Designing an antibody Fv against a bacterial BolA-like protein

The surface that this antibody Fv covers on its target, a bacterial BolA-like protein, runs along a helix near the N-terminus, through the loop that follows, and onto the neighbouring strands and helices. The structures and binding outcomes described here all come from computation, and none has been measured.

Target sequence: MQASDIKQLIEAGLINCTAFVEGEDGVHFTATVITPEFAGKNRIQKQQMVYATLGNLIHDGTIHALSLRTLTPEEWQN

Starting Fv: VH: QVQLVQSGAEVKKPGASVKVSCKASGYTSTNLLMNWMRQAPGQGLEWMGWINLLAGTTKYADKFQGRVTFTLDTSISTAYMELSRLRSDDTAVYYCARTLSNSYAFGYWGQGTLVTVSS VL: DVVMTQSPLSLPVTLGQPASISCRSSQSLVNIKGETDLHWYLQKPGQSPQLLIYKLSNRASGVPDRFSGSGSGTDFTLKISRVEAEDVGVYYCMQGLQYPFTFGQGTKLEIK

Backbone model:
């Protein structure tokens, strides 16, 4: 699994979304995800929204770990 | 080059279901979504939702939530749209389409499938 | 839902003359990257829609340069500098910013 694949999945599943994904080992990834859809959501809700874009890839072990930073566009600018 | 070939026209009675297939050739990591639209006779286009061809995740327009199901058979590169509890106002041409890249511009369209719902 | 309003709904044009189709959205179509998620399609008689213009002003592959798109965040225009017989059909604008994705009503272009 490549970081670019995870970026595409996240951006396809969340509207008006930009994601920056890193993961040199192909199984442990970090992602910064920016979308207005996060407005009014708590940290757990935002994480669930990102995980939902990935289907079974975390559950089946294709992605061992995904560390998330979940921001609205306003939070990203500040 | 992406090509999309859909199943043939169907005639259904109210209350039945219809399943339309869309066979894809060509795929890249940048056009992951198979979208579905419909067009009633003499009318405009209406978006129904998408299925992600890599993750199998779906998004349905609220209007169709609970009546439409998108599925995928990756072994034959085919996506399916099933619409249940058909009504006469579901008579339309149904299209599959894929995005041009990670935008929602639909660059590749199937030829359309006419579904006629009549008693 | 974002409402997309086209005008005119019917557009008779003389061959070789320019044509202009307007589209207005009920809210801004500018995304967080500063791009405008407004797209134009042509549906020729008996055919599937085909993409003409994406993200406001980008011509899709194979689309002649007589087609151009322009606009602001809510007011958009498709121009055909010189109408040819193959341009006959129904033109749709579409927004790709917010679910559900929505189309304008269509503009039927016909040759006088």
């Amino acid at each position: 699994m490549q970081a670019s694949d995870i970026k595409q999945l996240i951006e396809a599943g969340l509207i008006n979304c930009t994601a920056f994904v890193e993961g040199e080992d192909g199984v442990h990834f970090t992602a910064t995800v920016i979308t207005p859809e996060f407005a009014g959501k708590n940290r757990i809700q935002k994480q669930q929204m990102v995980y939902a874009t990935l289907g079974n890839l975390i559950h089946d072990g294709t992605i061992h770990a995904l560390s998330l930073r979940t921001l609205t566009p306003e939070e990203w600018q500040n | 080059q992406v090509q999309l070939v859909q199943s043939g026209a169907e005639v259904k009675k109210p209350g039945a279901s219809v399943k339309v297939s869309c066979k894809a050739s060509g795929y890249t990591s940048t056009n992951l979504l198979m979208n579905w639209m419909r067009q009633a006779p003499g009318q405009g286009l209406e978006w129904m939702g998408w299925i992600n061809l890599l993750a199998g995740t779906t998004k349905y327009a609220d209007k169709f939530q609970g009546r439409v199901t998108f599925t995928l058979d990756t072994s034959i590169s085919t996506a399916y749209m099933e619409l249940s509890r058909l009504r006469s106002d579901d008579t339309a041409v149904y299209y599959c389409a894929r995005t041009l890249s990670n935008s929602y511009a639909f660059g590749y369209w199937g030829q359309g499938t006419l579904v006629t719902v009549s008693s | 839902d974002v409402v997309m309003t086209q005008s005119p709904l019917s557009l008779p044009v003389t061959l070789g003359q320019p044509a202009s189709i307007s589209c207005r959205s009920s809210q801004s179509l500018v995304n967080i990257k500063g791009e405008t998620d407004l797209h134009w399609y042509l549906q020729k008689p008996g055919q599937s829609p085909q993409l003409l213009i994406y993200k406001l002003s980008n011509r899709a592959s194979g689309v002649p340069d007589r087609f151009s798109g322009s606009g602001s965040g809510t007011d958009f225009t498709l121009k055909i500098s010189r109408v040819e017989a193959e341009d006959v059909g129904v033109y749709y604008c579409m927004q790709g910013l917010q679910y559900p994705f929505t189309f304008g009503q269509g503009t039927k272009l016909e040759i006088k």

Binder residues carry the prefix H: for the heavy chain or L: for the light chain, and residues without a prefix belong to the target. Numbering is sequential along each chain and follows no antibody scheme. Each variant is made from, and compared with, the best design so far, called the parent.

In the starting model, the heavy chain lies along the helix, with H:L32 against Q8 and L9, H:L54 against L9, H:L33 against A12 and H:W50 over G13. H:Y104 hydrogen-bonds to the backbone of A12 and joins L:Y99 and L:F101 around I15 in the loop. Further along, L:L97 meets N16 and L:K33 meets T18. L:I32 makes a backbone hydrogen bond to N16 and nestles among N16, C17, I34 and P73.

The replacement H:A55L, in CDR-H2, is predicted to be roughly neutral. The alanine only grazes L9, T53, L54 and G55, whereas the leucine packs against L9, L54 and L57, a hydrophobic group well suited to it. However, the neighbouring H:L54 loses its packing against L9, so the gain and the loss may cancel. The starting design remains the parent.

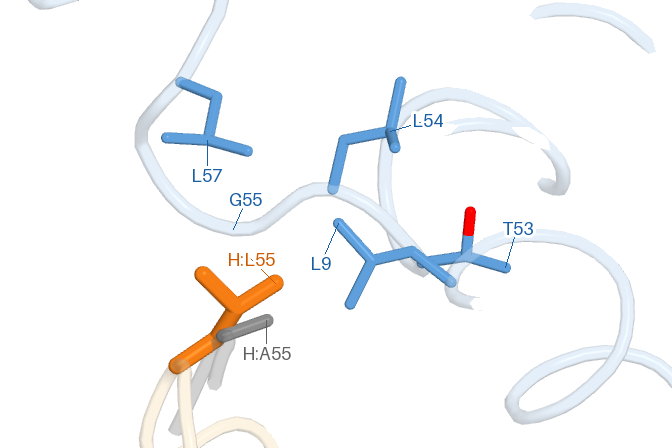
H:A55L, with the old side chain in gray, the new one in orange, and target residues L9, T53, L54, G55 and L57 in blue. Dashes in these pictures mark polar contacts in a single prediction; the description keeps to bonds found in a majority of the models.

With L:F101L, in CDR-L3, the modelled interface improves. The phenylalanine rests against I15, while the smaller leucine hardly reaches it, so direct contact does not explain the gain. One possibility is that the other residues around I15 settle more easily without the ring. This variant becomes the parent.

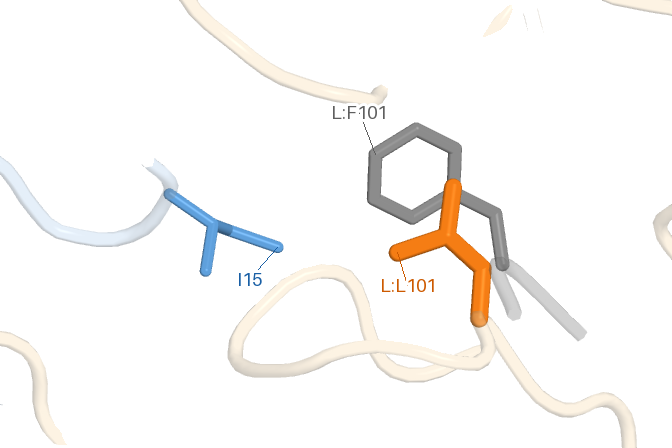
L:F101L beside target residue I15.

A variant combining H:L54F in CDR-H2 with L:I32T in CDR-L1 ranks far worse and is set aside. The phenylalanine packs against L9 as the leucine does. The threonine keeps the backbone hydrogen bond to N16, adds another hydrogen bond to that residue and still meets P73, but gives up the isoleucine's packing against N16, C17 and I34. That loss is the more visible explanation, although the effects of the two replacements cannot be separated.

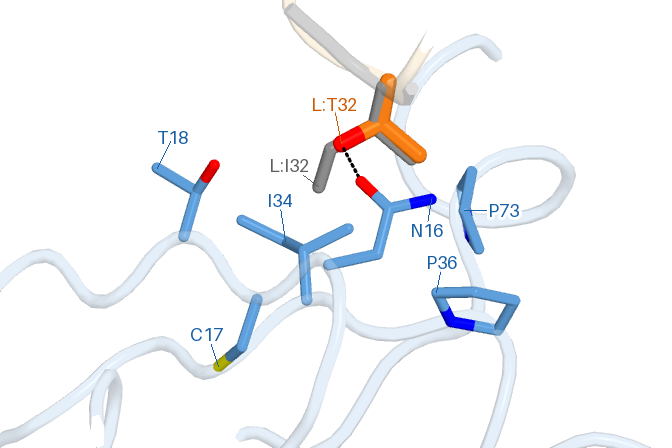
L:I32T with target residues N16, C17, T18, I34, P36 and P73.

L:Y99R, in CDR-L3, is expected to give a much weaker binder. The parent's tyrosine lies against I15, and with arginine the model finds no reliable arrangement of the complex. A flexible, charged side chain is probably a poor substitute for an aromatic face over this hydrophobic residue. The tyrosine stays.

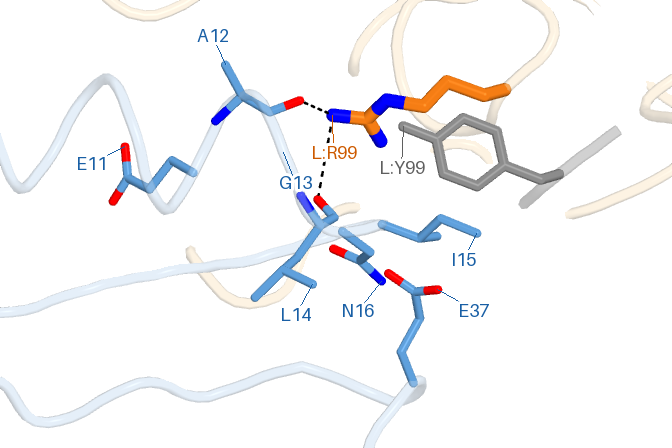
L:Y99R with the target stretch from E11 to N16, together with E37.

The modelled interface deteriorates sharply with L:N31L, in CDR-L1. The asparagine makes only light contact with N16, yet the leucine variant cannot be placed on the target with confidence. Leucine is similar in size but has no amide, so the asparagine may have a polar or loop-shaping role that its target contacts do not reveal. The parent is unchanged.

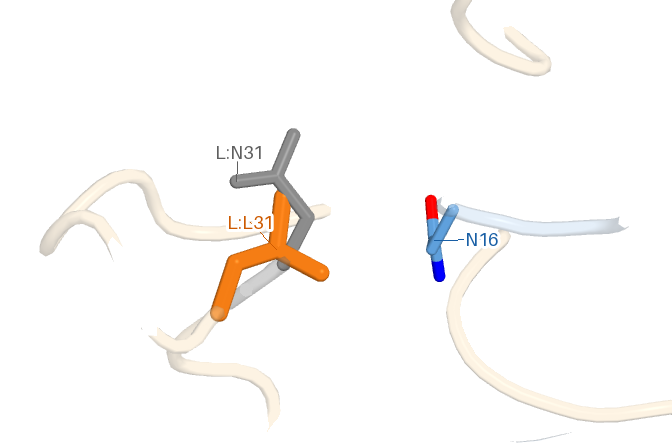
L:N31L next to target residue N16.

At the same position, L:N31F is predicted to be strongly deleterious. The glancing contact with N16 again gives way to an uncertain binding geometry. Since an aliphatic and an aromatic side chain fare alike, the site seems to prefer a small polar residue to added hydrophobic surface, and L:N31 is retained.

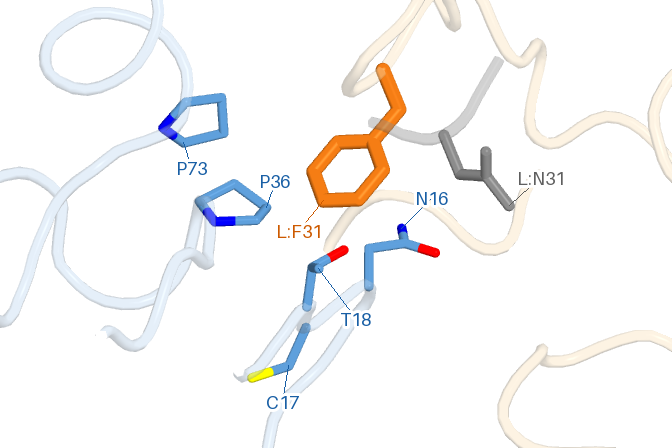
L:N31F with target residues N16, C17, T18, P36 and P73.

H:L33S, in CDR-H1, ranks far below the parent. In this parent the leucine only brushes A12, and the serine has no consistent contact with the target. New packing appears elsewhere, between H:N102 and E11 and between L:K33 and T18, without making up the difference. The drop is large for so light a contact, which suggests that the leucine also supports the surrounding binder loops. It is kept.

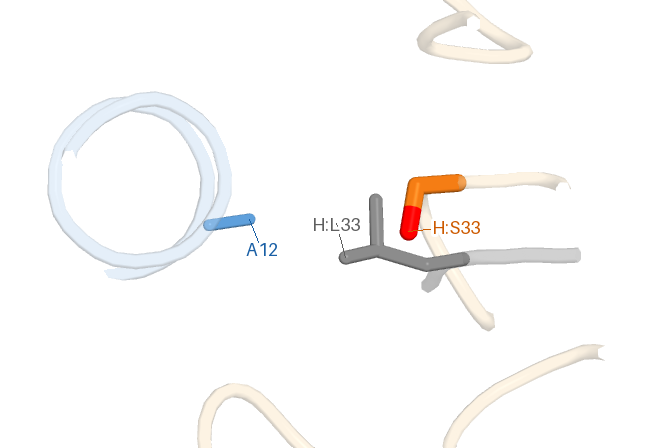
H:L33S near target residue A12.

Next door, H:L32V is expected to weaken binding greatly. The parent's leucine spans Q8, L9 and A12 on the face of the helix, while valine, shorter by a carbon, just skims L9 and A12. H:N102 again picks up packing against E11, but the variant is not carried forward. Hydrophobic character alone appears insufficient here, as the side chain also needs the reach to lie along the helix.

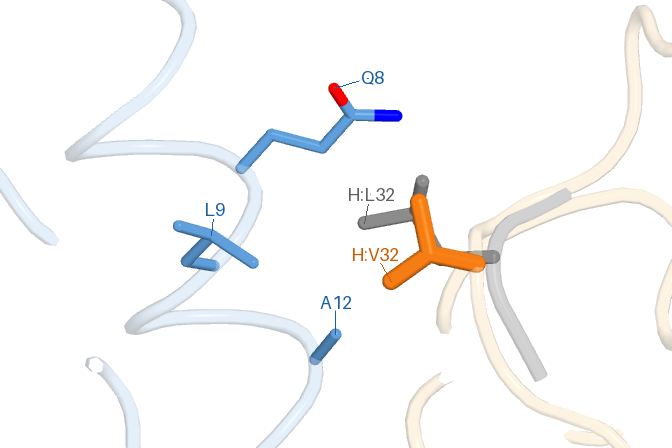
H:L32V with target residues Q8, L9 and A12.

On the light chain, L:I32F ranks worse than the parent. The isoleucine packs against N16, C17, I34 and P73 and hydrogen-bonds to N16 through its backbone. The phenylalanine keeps I34 and P73 and reaches T18 and W76, but loses the packing against N16 and C17 along with the hydrogen bond. The larger ring may hold CDR-L1 away from the target loop, and the isoleucine stays.

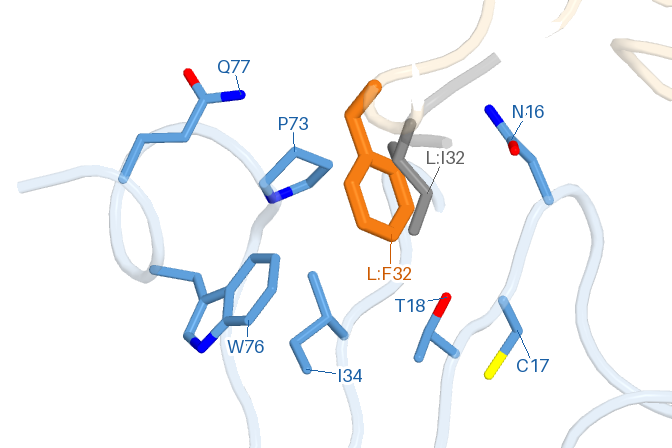
L:I32F among target residues N16, C17, T18, I34, P73, W76 and Q77.

For L:Y99V, the predicted effect is strongly deleterious. Where the tyrosine covers I15, the valine variant yields no dependable model of the complex. Valine is hydrophobic and uncharged, so this result and the arginine result together point to a need for the size and flat shape of the ring, or perhaps its hydroxyl. The parent keeps L:Y99.

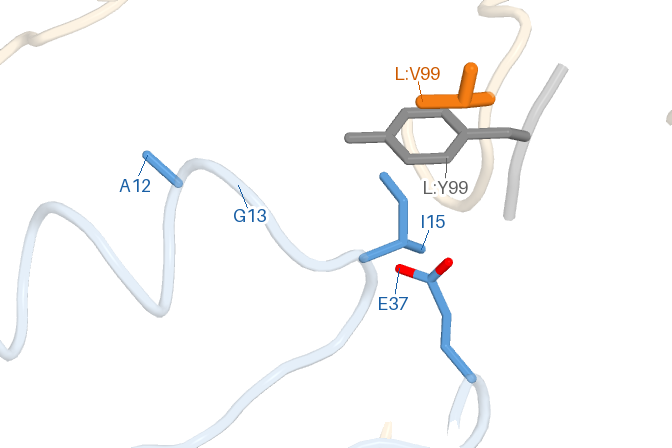
L:Y99V with target residues A12, G13, I15 and E37.

When H:Y104F in CDR-H3 is paired with the reversion L:L101F, the modelled interface deteriorates greatly. H:Y104 packs against I15, whereas H:F104 only grazes A12 and I15. The restored L:F101 packs against I15 again, and L:K33 gains packing against T18. The reversion undoes an earlier improvement and probably accounts for part of the drop, while losing the tyrosine hydroxyl may add to it by letting that ring shift. Neither replacement is kept.

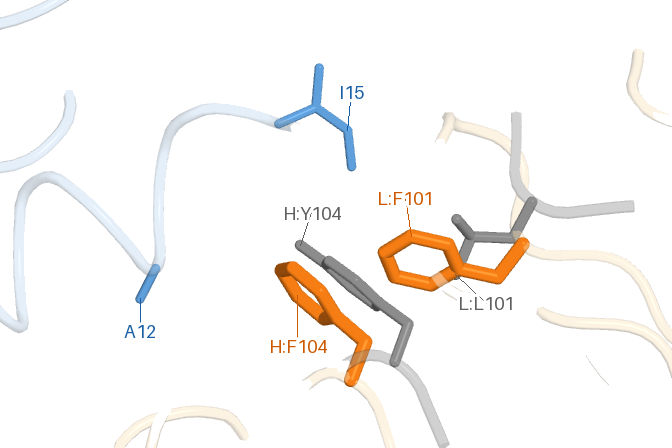
H:Y104F and L:L101F with target residues A12 and I15.

L:G96W, in CDR-L3, ranks far worse. The glycine sits at the margin of contact with I15, and with tryptophan the position of the Fv on the target becomes uncertain. There may be no room for so large a side chain, or the loop may depend on backbone angles that glycine adopts easily. The glycine remains.

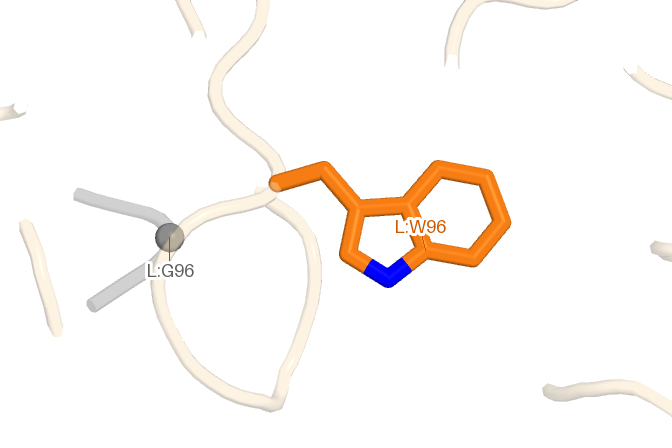
L:G96W, with no target residue near enough to be drawn.

A much weaker binder is expected from H:Y104D. The tyrosine packs against I15, while the aspartate variant has no trustworthy bound structure from which to read contacts. The replacement removes a ring and introduces a short, charged group next to a hydrophobic side chain, where shedding water is likely to be costly. The parent retains H:Y104.

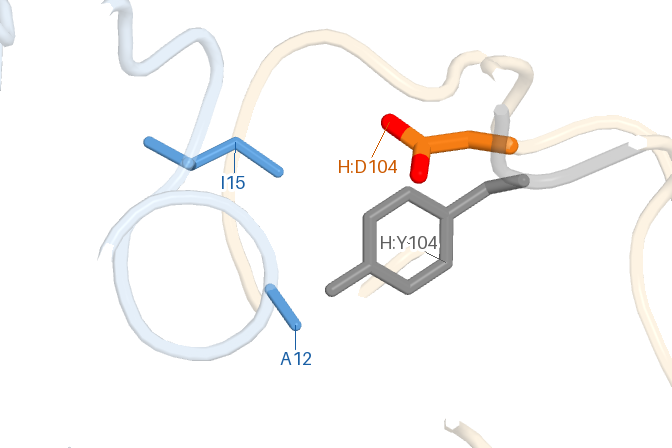
H:Y104D beside target residues A12 and I15.

L:L97V, in CDR-L3, is predicted to be beneficial. The leucine presses against N16, and the valine makes only light contact with I15 and N16. The contacts offer no clear reason for the gain, though a shorter hydrophobic side chain may crowd the polar N16 less. This variant becomes the parent, which now carries L:F101L and L:L97V.

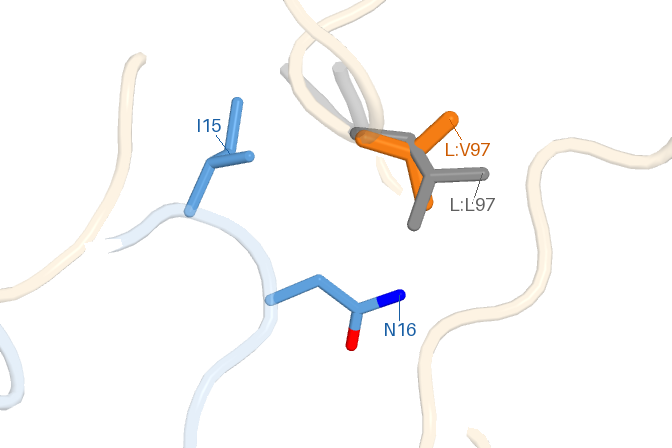
L:L97V with target residues I15 and N16.

Together, H:L32S and L:K33S rank worse than the new parent and are dropped. The leucine's packing against Q8 and L9 disappears, with H:S32 making no lasting target contact. On the light chain, lysine and serine alike merely brush T18. The heavy-chain replacement is the likelier cause, in keeping with H:L32V, but this variant does not isolate it.

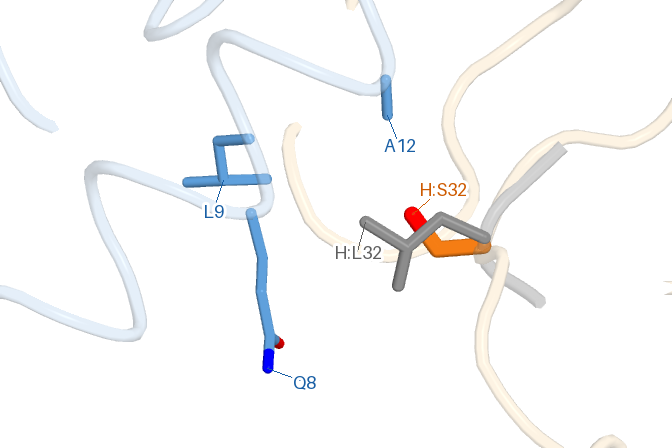
H:L32S with target residues Q8, L9 and A12.

With H:A55V and H:T57V, both in CDR-H2, the modelled interface improves greatly. In the parent, H:A55 sits loosely by L9, T53 and G55, and H:T57 skims the stretch from A52 to G55. In the variant, H:V55 packs against L9 and L57, and H:V57 against A52. Compact hydrophobic side chains seem to suit these nonpolar helical residues, and valine keeps the shape of threonine while exchanging its hydroxyl for a methyl group. Neither replacement is tested alone, so the credit belongs to the pair, and the neutral H:A55L cautions that reaching L9 and L57 need not bring a gain by itself. Both valines pass into the parent.

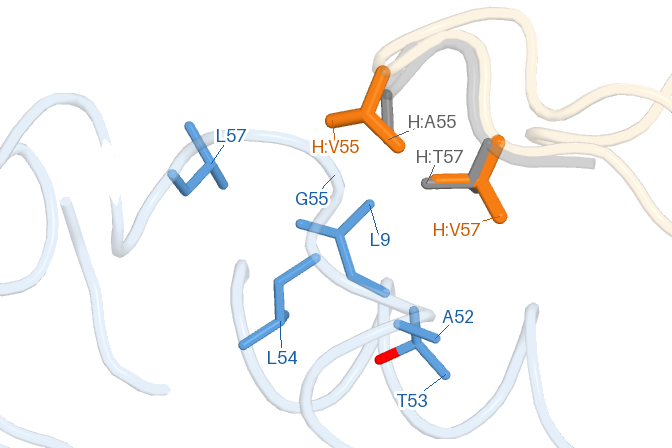
H:A55V and H:T57V with target residues L9, A52, T53, L54, G55 and L57.

H:T30V leaves the ranking about the same. The threonine makes a backbone hydrogen bond to Q8, and the valine has no persistent contact with the target. That bond seems to contribute little, perhaps because water can satisfy the same groups. With no gain predicted, the parent keeps H:T30.

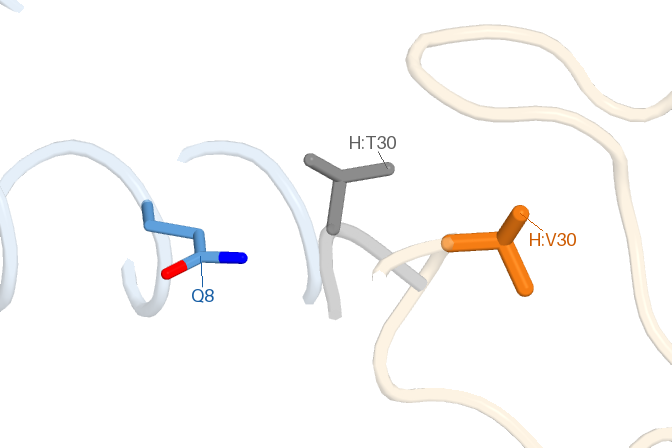
H:T30V near target residue Q8.

H:V57K is predicted to be highly deleterious and is not adopted. Valine and lysine both pack against A52, so the contacts alone do not account for the difference. A long, charged side chain may be hard to accommodate in a space that accepts the compact, uncharged threonine and valine.

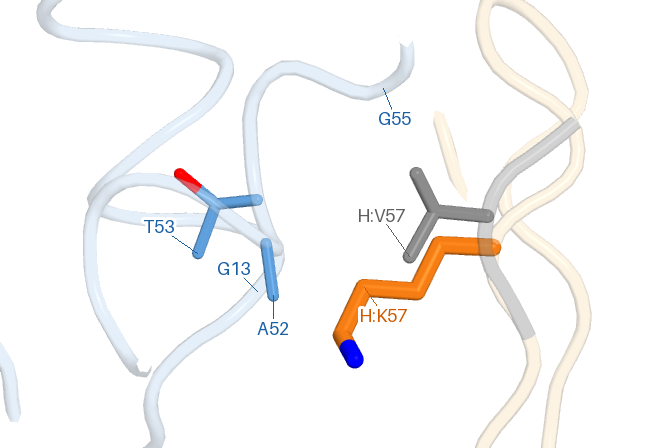
H:V57K with target residues G13, A52, T53 and G55.

The best design overall carries H:A55V, H:T57V, L:L97V and L:F101L. It ranks far better than the starting Fv, and its interface is predicted with confidence.

Final Fv: VH: QVQLVQSGAEVKKPGASVKVSCKASGYTSTNLLMNWMRQAPGQGLEWMGWINLLVGVTKYADKFQGRVTFTLDTSISTAYMELSRLRSDDTAVYYCARTLSNSYAFGYWGQGTLVTVSS VL: DVVMTQSPLSLPVTLGQPASISCRSSQSLVNIKGETDLHWYLQKPGQSPQLLIYKLSNRASGVPDRFSGSGSGTDFTLKISRVEAEDVGVYYCMQGVQYPLTFGQGTKLEIK

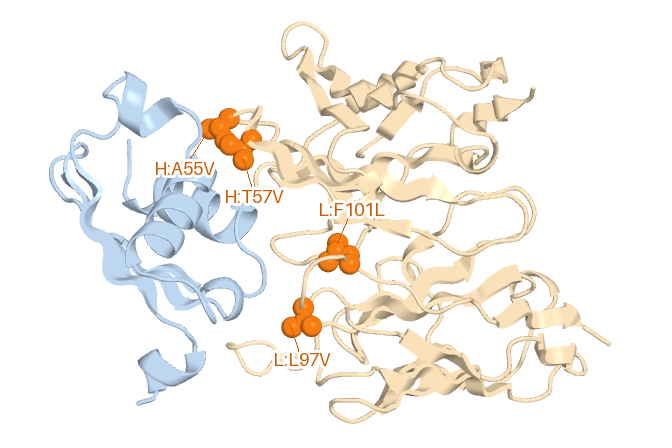
The whole final complex, with the target in pale blue, the binder in pale orange and the side chains that differ from the start as orange spheres.

Along the target's first helix, the predictions favor hydrophobic side chains with enough reach. H:L32 lies across Q8, L9 and A12, and H:L33 meets A12, and shortening either is disfavored. H:W50 covers G13, though its importance is untested. On the adjoining patch of L9, A52 and L57, the preference is for compact nonpolar residues, namely H:V55 and H:V57 as a pair, and lysine in place of H:V57 is best avoided. The hydrogen bond from H:T30 to Q8 appears dispensable.

Around I15, the predictions favor tyrosines at H:Y104 and L:Y99, the latter also packing against E37 in the final model, flanked by the smaller L:V97 and L:L101 and by glycine at L:G96. Near N16, they favor the polar L:N31 and the branched L:I32, which combines a backbone hydrogen bond with packing against N16, C17, T18, I34 and P73. They disfavor charged residues in place of the tyrosines, valine in place of L:Y99, hydrophobic residues in place of L:N31, and extra bulk on the light chain where it meets the target loop.